The target is small nuclear ribonucleoprotein Sm D2: MSQYAHVPKSELDEAQIRELEEYEISQGPLSVLQQSVRNSSQVLISLRNNKKLLARVKAFDRHCNMVLENVKEMWTETPKGKGKKPVNKDRFISKMFLRGDSVILVLRNAA

The starting nanobody, numbered sequentially along its chain, is: QVKLEESGGGLVQAGGSLRLSCAASGSSVSDYVMGWFRQAPGKEREFVADIGGGSGSTYYADSVKGRFTIYRDNYKNTVYLQMNSLKPEDTAVYYCNALDFEPDKFYWGQGTQVTVSS

Co-folded model of the target and the binder:
Amino acid sequence: MSQYAHVPKSELDEAQIRELEEYEISQGPLSVLQQSVRNSSQVLISLRNNKKLLARVKAFDRHCNMVLENVKEMWTETPKGKGKKPVNKDRFISKMFLRGDSVILVLRNAA
Amino acid sequence: QVKLEESGGGLVQAGGSLRLSCAASGSSVSDYVMGWFRQAPGKEREFVADIGGGSGSTYYADSVKGRFTIYRDNYKNTVYLQMNSLKPEDTAVYYCNALDFEPDKFYWGQGTQVTVSS
Repeated sequence: MSQYAHVPKSELDEAQIRELEEYEISQGPLSVLQQSVRNSSQVLISLRNNKKLLARVKAFDRHCNMVLENVKEMWTETPKGKGKKPVNKDRFISKMFLRGDSVILVLRNAA
Repeated sequence: QVKLEESGGGLVQAGGSLRLSCAASGSSVSDYVMGWFRQAPGKEREFVADIGGGSGSTYYADSVKGRFTIYRDNYKNTVYLQMNSLKPEDTAVYYCNALDFEPDKFYWGQGTQVTVSS
């Protein structure tokens, strides 16, 4: 845990703020995104609109806004009519920007 | 739940070809986004290709596009990766992957070694 984690940012100088931010990325929940950026590894992102994205993270910020590459967008549709079964759908998106407020969870695609 | 078994790896000279197989059991390959990933020594696992469960649409990493082809045989419940014009940099362990639409779950095979000699 960073020595600055419980200090208000108004009391930190620029170097101390930079250290705290690096600590939060490396040790906190954003580490999944950082590993994807560093290693070109895929993540699965569940969205509030019930779609999923399988993608590489090109860049992100601390609010989980992301630039994604090689995205497979996945969802399920139920056709209109009686007795229709859900159909799995997907499409490819080469690059997209994703607002962090759309994200429910992020999972590593690792063994 | 789906179980995946890769086969078809081996040693091949540069310029050669191999076909990898990923046999699935327990569930149909058409219910998943099926994919191939590879991991070279000292590197992270990287995406190679996938095929959509619903649409059957295929997508490839830039490094393999035009040389590799992913396809599936629903009757044999198997996904294939045809690898042509192989290069030494294609040397890696190749893993089959199944991504479920619901729940949010990944399934991996054990991997098959591909070695391309110059």

All structures and outcomes here are computed predictions, and none has been tested by experiment.

## Mutant 1

Val33Ile in CDR1 with Phe101Leu in CDR3 is disfavored relative to the starting nanobody, our first reference. Val33 rests against the target's Lys72 and Met74, while Phe101 covers Met74 and Asn88 and makes a backbone hydrogen bond to Lys52. The mutant cannot be placed reliably. Both new residues are still hydrophobic, so shape may be the difficulty.

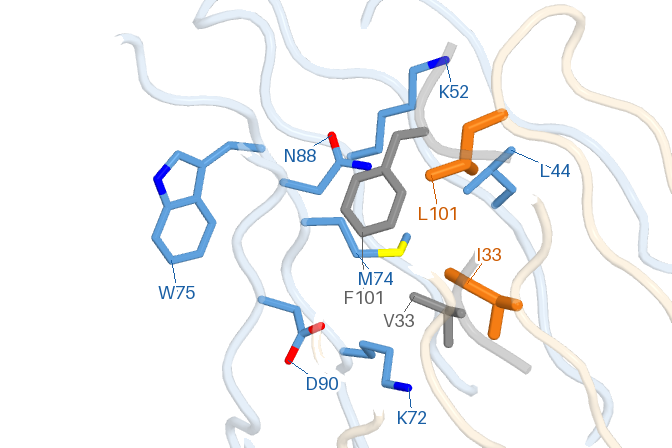
Phe101Leu and Val33Ile near Lys72, Met74 and Asn88, with old side chains gray, new ones orange and target residues blue. The close-ups each come from a single predicted structure, whose polar contacts are dashed; a bond that most other predictions lack is treated as absent in the text.

## Mutant 2

Asp50Tyr, Gly54Asp and Tyr59Arg, all in CDR2, are strongly disfavored. In the reference, Asp50 forms a salt bridge with the target's Lys72, Tyr59 lies against Phe92, and Gly54 grazes Asn88 and Asp90. No dependable pose emerges, but removing a charge pair and putting an acid near Asp90 could both be costly.

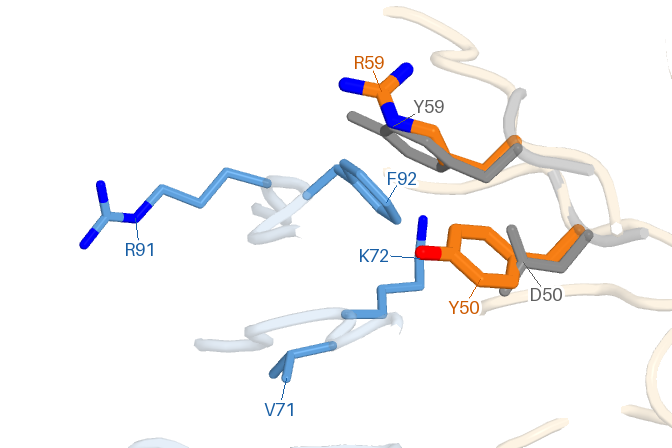
Tyr59Arg and Asp50Tyr with the target's Lys72 and Phe92.

## Mutant 3

The calculation strongly disfavors Asp50Tyr with Phe106His. The acid facing the target's Lys72 is again removed, and a smaller, more polar ring replaces the CDR3 phenylalanine lying on Leu44, Leu54 and Asn109. Histidine should suit the leucines less well, though the new contacts are uncertain.

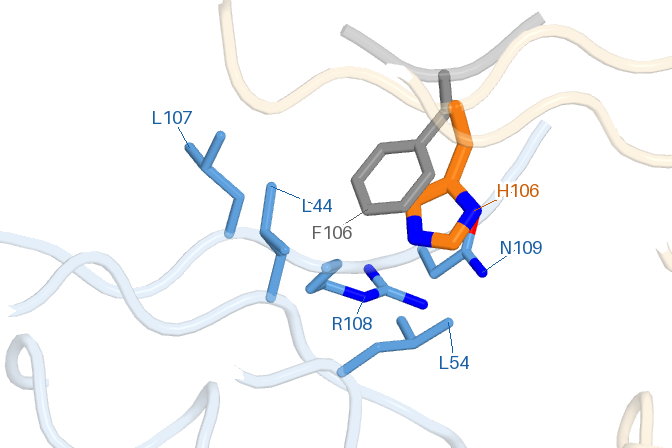
Phe106His, overlaid on the reference pose, near the target's Leu44, Leu54 and Asn109.

## Mutant 4

Asp31Val, Asp50Leu and Asp104Asn together are heavily disfavored. Asp31 in CDR1 only brushes the target's Asn88, but Asp50 pairs with Lys72, and Asp104 in CDR3 pairs with Lys52 while hydrogen bonding to Ser46. Neutral replacements can keep neither salt bridge, which may be why the model finds no convincing complex.

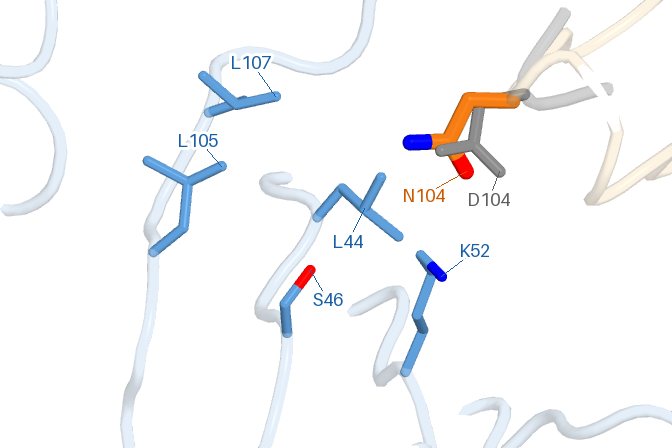
Asp104Asn beside the target's Leu44, Ser46 and Lys52.

## Mutant 5

Ser55Phe, a single change in CDR2, is disfavored. The serine hydrogen bonds to the target's Asp90, and the phenylalanine mutant has no well-defined pose. A small hydroxyl is presumably a better neighbor for that carboxylate than a bulky nonpolar ring.

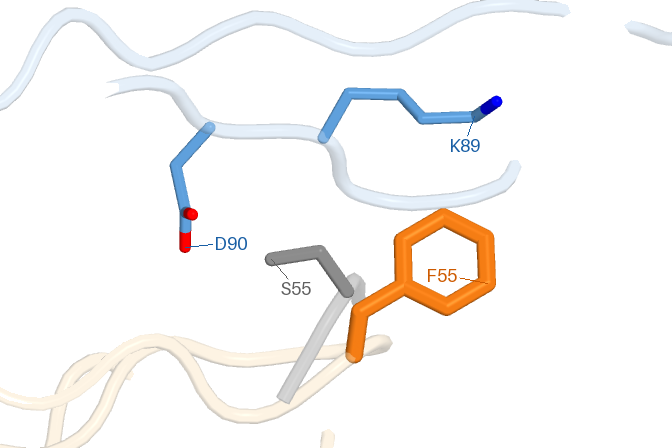
Ser55Phe beside the target's Lys89 and Asp90.

## Mutant 6

Combining Gly54Tyr, Phe101Glu and Asp104Val gives a strongly disfavored mutant. It adds bulk near the target's Asp90, puts a charge where a ring covered Met74, and removes the partner of Ser46 and Lys52. Any of these could hurt, and the predicted placement is too uncertain to distinguish them.

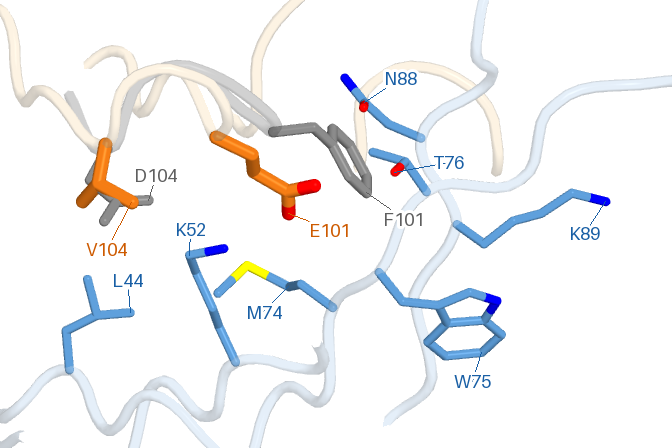
Phe101Glu and Asp104Val near the target's Lys52, Met74 and Asn88.

## Mutant 7

Gly52Ser in CDR2, with Phe101Trp and Lys105Ile in CDR3, is favored and becomes the reference. Where glycine hardly reached the target's Lys72 and Asp90, serine hydrogen bonds to both. Trp101 keeps the phenylalanine's contacts, extends onto Trp75 and Thr76, and adds hydrogen bonds to the backbone of Trp75 and Lys89. Position 105 makes no lasting contact either way. The serine and tryptophan are the likelier contributors, though neither is isolated here.

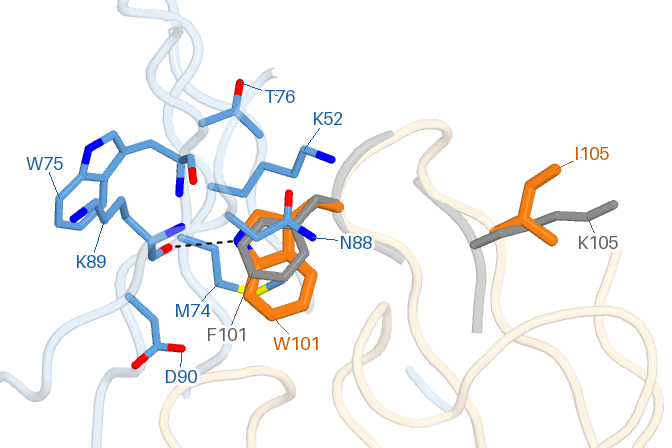
Phe101Trp and Lys105Ile, with the target's Met74, Trp75, Thr76 and Lys89.

## Mutant 8

Three CDR2 changes, Ser52Pro, Ser57Met and Tyr59Asn, are strongly disfavored. Proline cannot supply the hydroxyl that bonds to the target's Lys72 and Asp90, and asparagine lacks the ring that lies on Lys72 and Phe92. Ser57 has only a marginal contact with Lys72. Without a trustworthy pose, those two losses remain plausible explanations only.

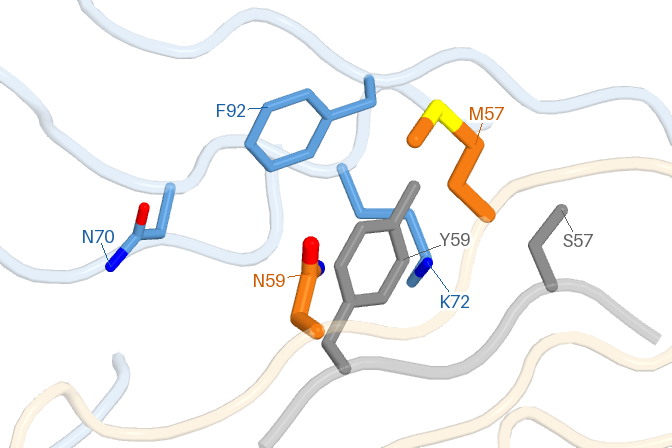
Tyr59Asn and Ser57Met near the target's Asn70, Lys72 and Phe92.

## Mutant 9

The calculation favors Val33Phe with Asp104Glu, and both are carried forward. Phe33 retains the valine's contacts with the target's Lys72 and Met74 and also reaches Asp90. Glu104 still lies against Leu44 and Lys52 and bonds to Ser46, although the salt bridge is absent from this model. Asp90 also gains a backbone hydrogen bond from the nanobody's Ser55 and contact with Trp101, so fuller packing there may account for the gain.

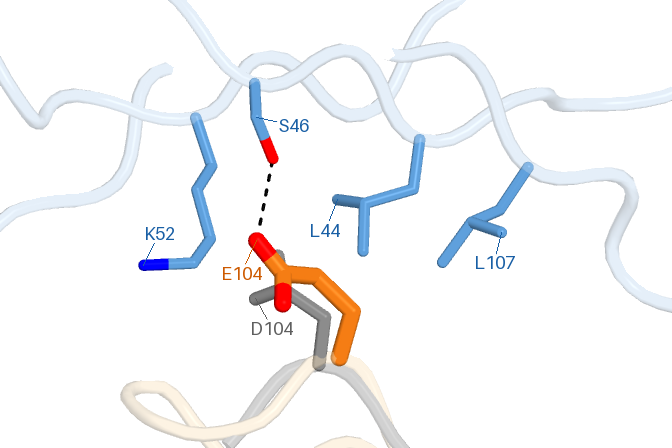
Asp104Glu with the target's Leu44, Ser46 and Lys52.

## Mutant 10

Ser52Gly with Tyr59Lys is strongly disfavored. Lys59 keeps the tyrosine's contacts with the target's Lys72 and Phe92 and adds hydrogen bonds to Gln42 and the backbone of Leu54 and Asn70. However, Gly52 gives up the bond to Asp90, Ser55 loses its backbone bond there, and Trp101 lets go of Trp75. The new bonds apparently fail to compensate, and a positive charge beside Lys72 may be a further penalty.

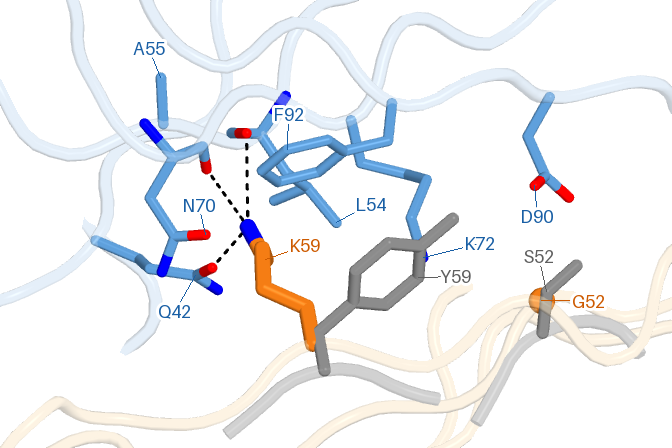
Tyr59Lys and Ser52Gly with the target's Gln42, Asn70, Lys72, Asp90 and Phe92.

## Mutant 11

Pro103Ala in CDR3 is favored, making this the new reference. Neither residue touches the target consistently. Nearby, Trp101 trades its backbone bond to the target's Lys52 for packing against it, and Glu104 reaches Leu105. In the framework, Phe37 replaces Phe47 against Gln42, and Glu44 loses its bond to Asn39. These exchanges do not clearly explain the gain, but removing proline may let the loop settle more comfortably.

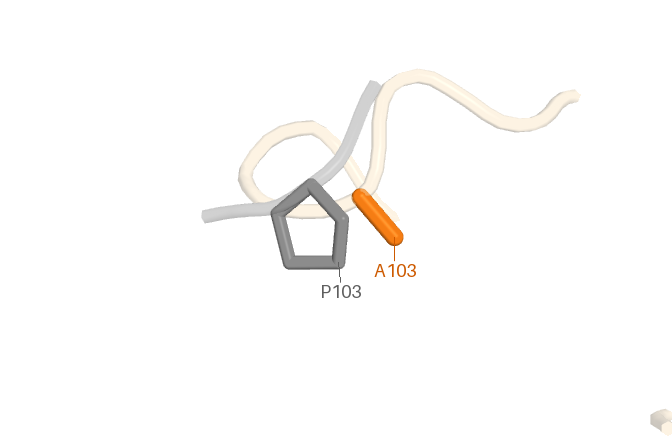
Pro103Ala, with no target residue close enough to be drawn.

## Mutant 12

Asp31Ser, Tyr59Ser and Leu99Ser are heavily disfavored as a set. Asp31 is peripheral, but Tyr59 covers the target's Lys72 and Phe92, and Leu99 in CDR3 sits among Leu44, Leu54 and Met74. The mutant's position is unresolved, and serine is probably too small and polar to fill either site.

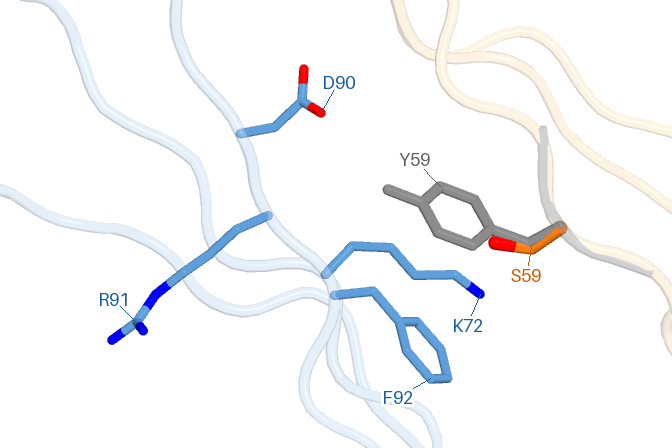
Tyr59Ser, overlaid on the reference pose, near the target's Lys72 and Phe92.

## Mutant 13

The pair Gly54Asp and Glu104Gln is disfavored. Asp54 finds no stable partner on the target. Gln104 keeps the hydrogen bond to Ser46 but cannot form the salt bridge to Lys52 that Glu104 makes in the current reference. The nanobody's Glu102 also switches its hydrogen bond from Thr76 to Asn88. Either the lost charge pair or the change at glycine could be responsible.

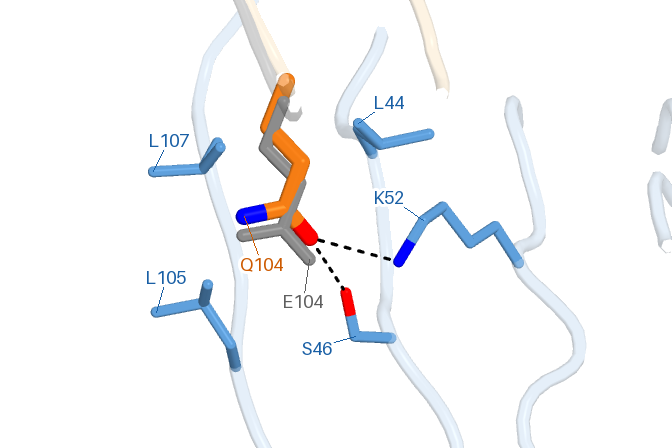
Glu104Gln beside the target's Leu44, Ser46, Lys52 and Leu107.

## Mutant 14

On its own, Gly54Phe is disfavored. The ring packs against the target's Asn88, which glycine only skimmed, and Phe33 picks up the target's Leu54, so the contacts do not explain the result. Since mutants carrying aspartate or tyrosine here also lose ground, this part of CDR2 may need glycine's backbone freedom.

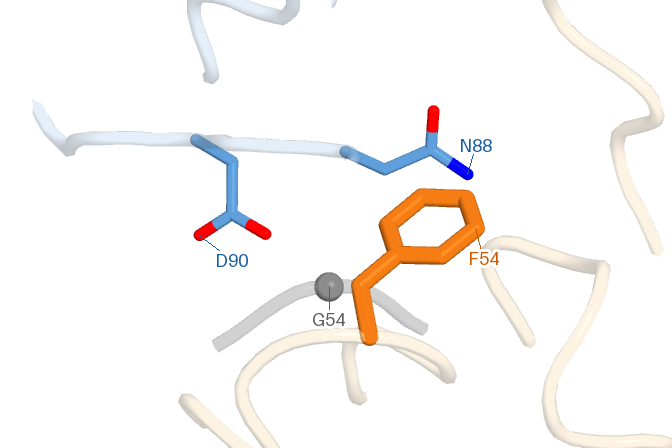
Gly54Phe next to the target's Asn88 and Asp90.

## Mutant 15

The calculation disfavors Glu104Gln with Phe106Ser. The salt bridge to the target's Lys52 goes again, and Ser106 offers a hydrogen bond to Asn109 in place of packing across Leu44, Leu54, Arg108 and Asn109. The nanobody's Leu99 also leaves Met74, and Glu102 and Trp108 lose their bonds to Thr76 and Asn109. A polar contact seems a poor exchange for covering the leucines.

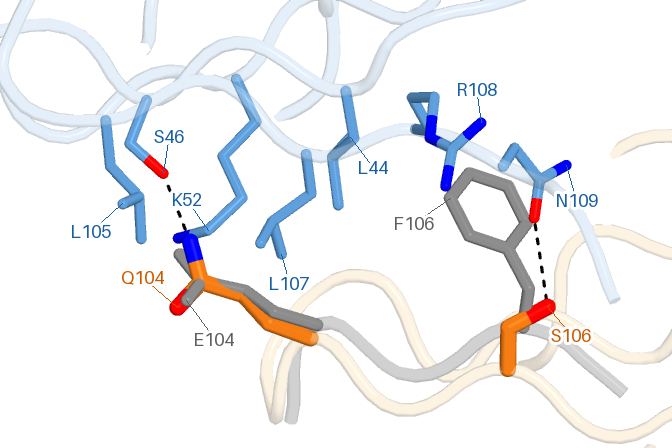
Glu104Gln and Phe106Ser with the target's Leu44, Ser46, Lys52 and Asn109.

## Mutant 16

Phe33Arg, Asn97Thr and Trp101Met are strongly disfavored, and the model cannot settle on a complex. Both rings against the target's Met74 are removed, a positive charge arrives near Lys72, and the CDR3 asparagine that bonds to Asn109 is replaced. Losing the aromatic cover is a reasonable suspect, but the effects cannot be separated.

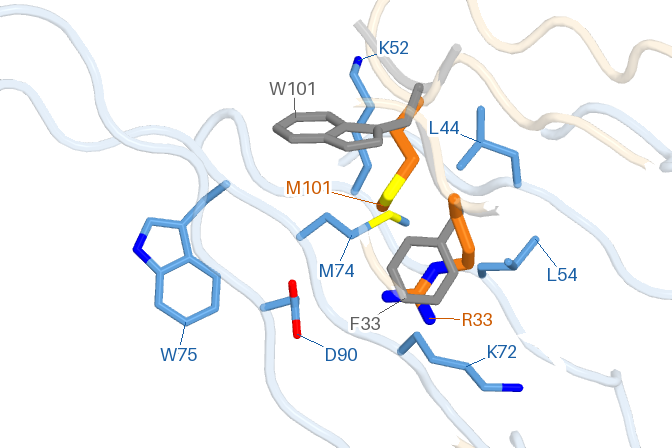
Trp101Met and Phe33Arg, overlaid on the reference pose, near the target's Lys72, Met74 and Trp75.

## Mutant 17

With Phe33Trp, Glu104Gln and Phe106Asn, the nanobody is heavily disfavored and has no reliable placement. Tryptophan might crowd the target's Lys72, Met74 and Asp90. However, the other changes remove the charge facing Lys52 and the ring over Leu44 and Leu54, so this says little about tryptophan itself.

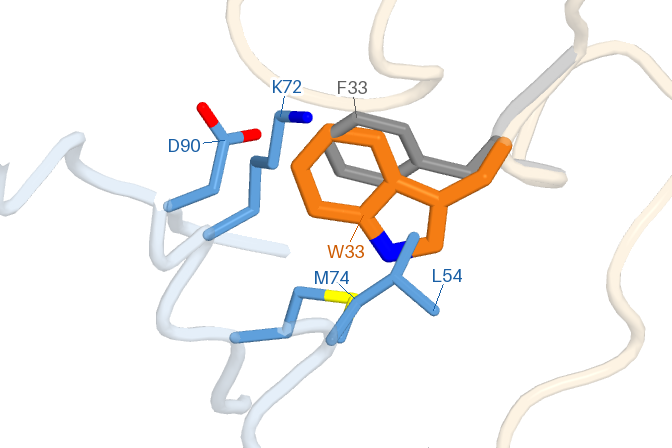
Phe33Trp, overlaid on the reference pose, near the target's Lys72, Met74 and Asp90.

## Mutant 18

Leu99Val with Trp101Phe is disfavored. Valine falls short of the target's Leu44 and Met74 and only grazes Leu54 and Asn109. Phe101 keeps Lys52 and Met74 and regains the backbone bond to Lys52, but misses Trp75 and Asn88. Phe106 also loses Leu54, and Glu102 its bond to Thr76. The smaller side chains appear to leave the interface underfilled.

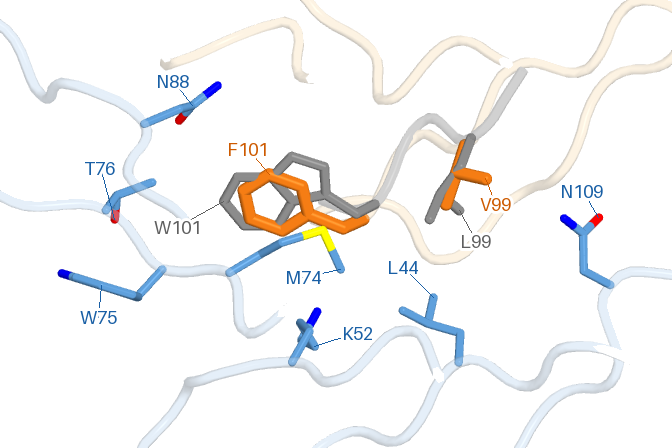
Trp101Phe and Leu99Val with the target's Leu44, Lys52, Met74, Trp75 and Asn88.

## What the predictions favor

Mutant 11 is the best design, strongly favored over the start and with a confidently predicted interface. It carries Val33Phe, Gly52Ser, Phe101Trp, Pro103Ala, Asp104Glu and Lys105Ile.

Its sequence is: QVKLEESGGGLVQAGGSLRLSCAASGSSVSDYFMGWFRQAPGKEREFVADISGGSGSTYYADSVKGRFTIYRDNYKNTVYLQMNSLKPEDTAVYYCNALDWEAEIFYWGQGTQVTVSS

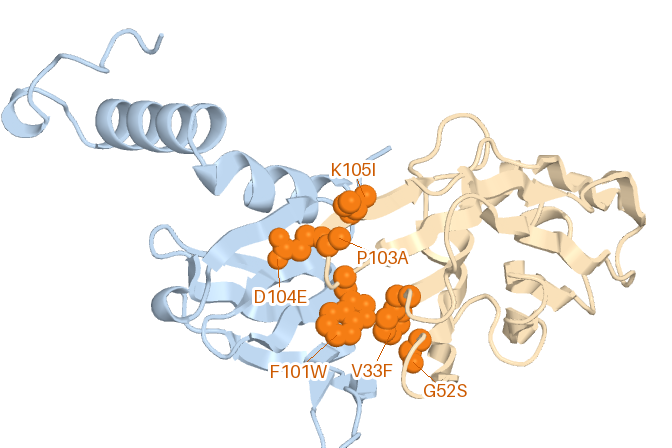
The whole final complex, with the target pale blue, the nanobody pale orange and side chains that differ from the start as orange spheres.

The predictions favor substantial hydrophobic side chains over the target's strands. Leu99 and Phe106 cover Leu44 and Leu54, Phe33 and Trp101 meet at Met74, and Tyr59 lies on Lys72 and Phe92. The framework's Phe37 and Trp108, never varied, contact Gln42 and the target's C-terminal tail.

Around that packing, the calculation favors matched polar partners: an acid at nanobody position 50 for Lys72, another at 104 for Lys52 and Ser46, and serines at 52 and 55 for Asp90. Away from direct contact, it prefers alanine to proline at 103.

Mutants that neutralize those acids, shrink the hydrophobic residues or make them polar, or put bulk at 54 or 55 are disfavored, even when they add contacts. Most of these changes come in combinations, so the evidence for individual positions is firmest at 54, 55 and 103.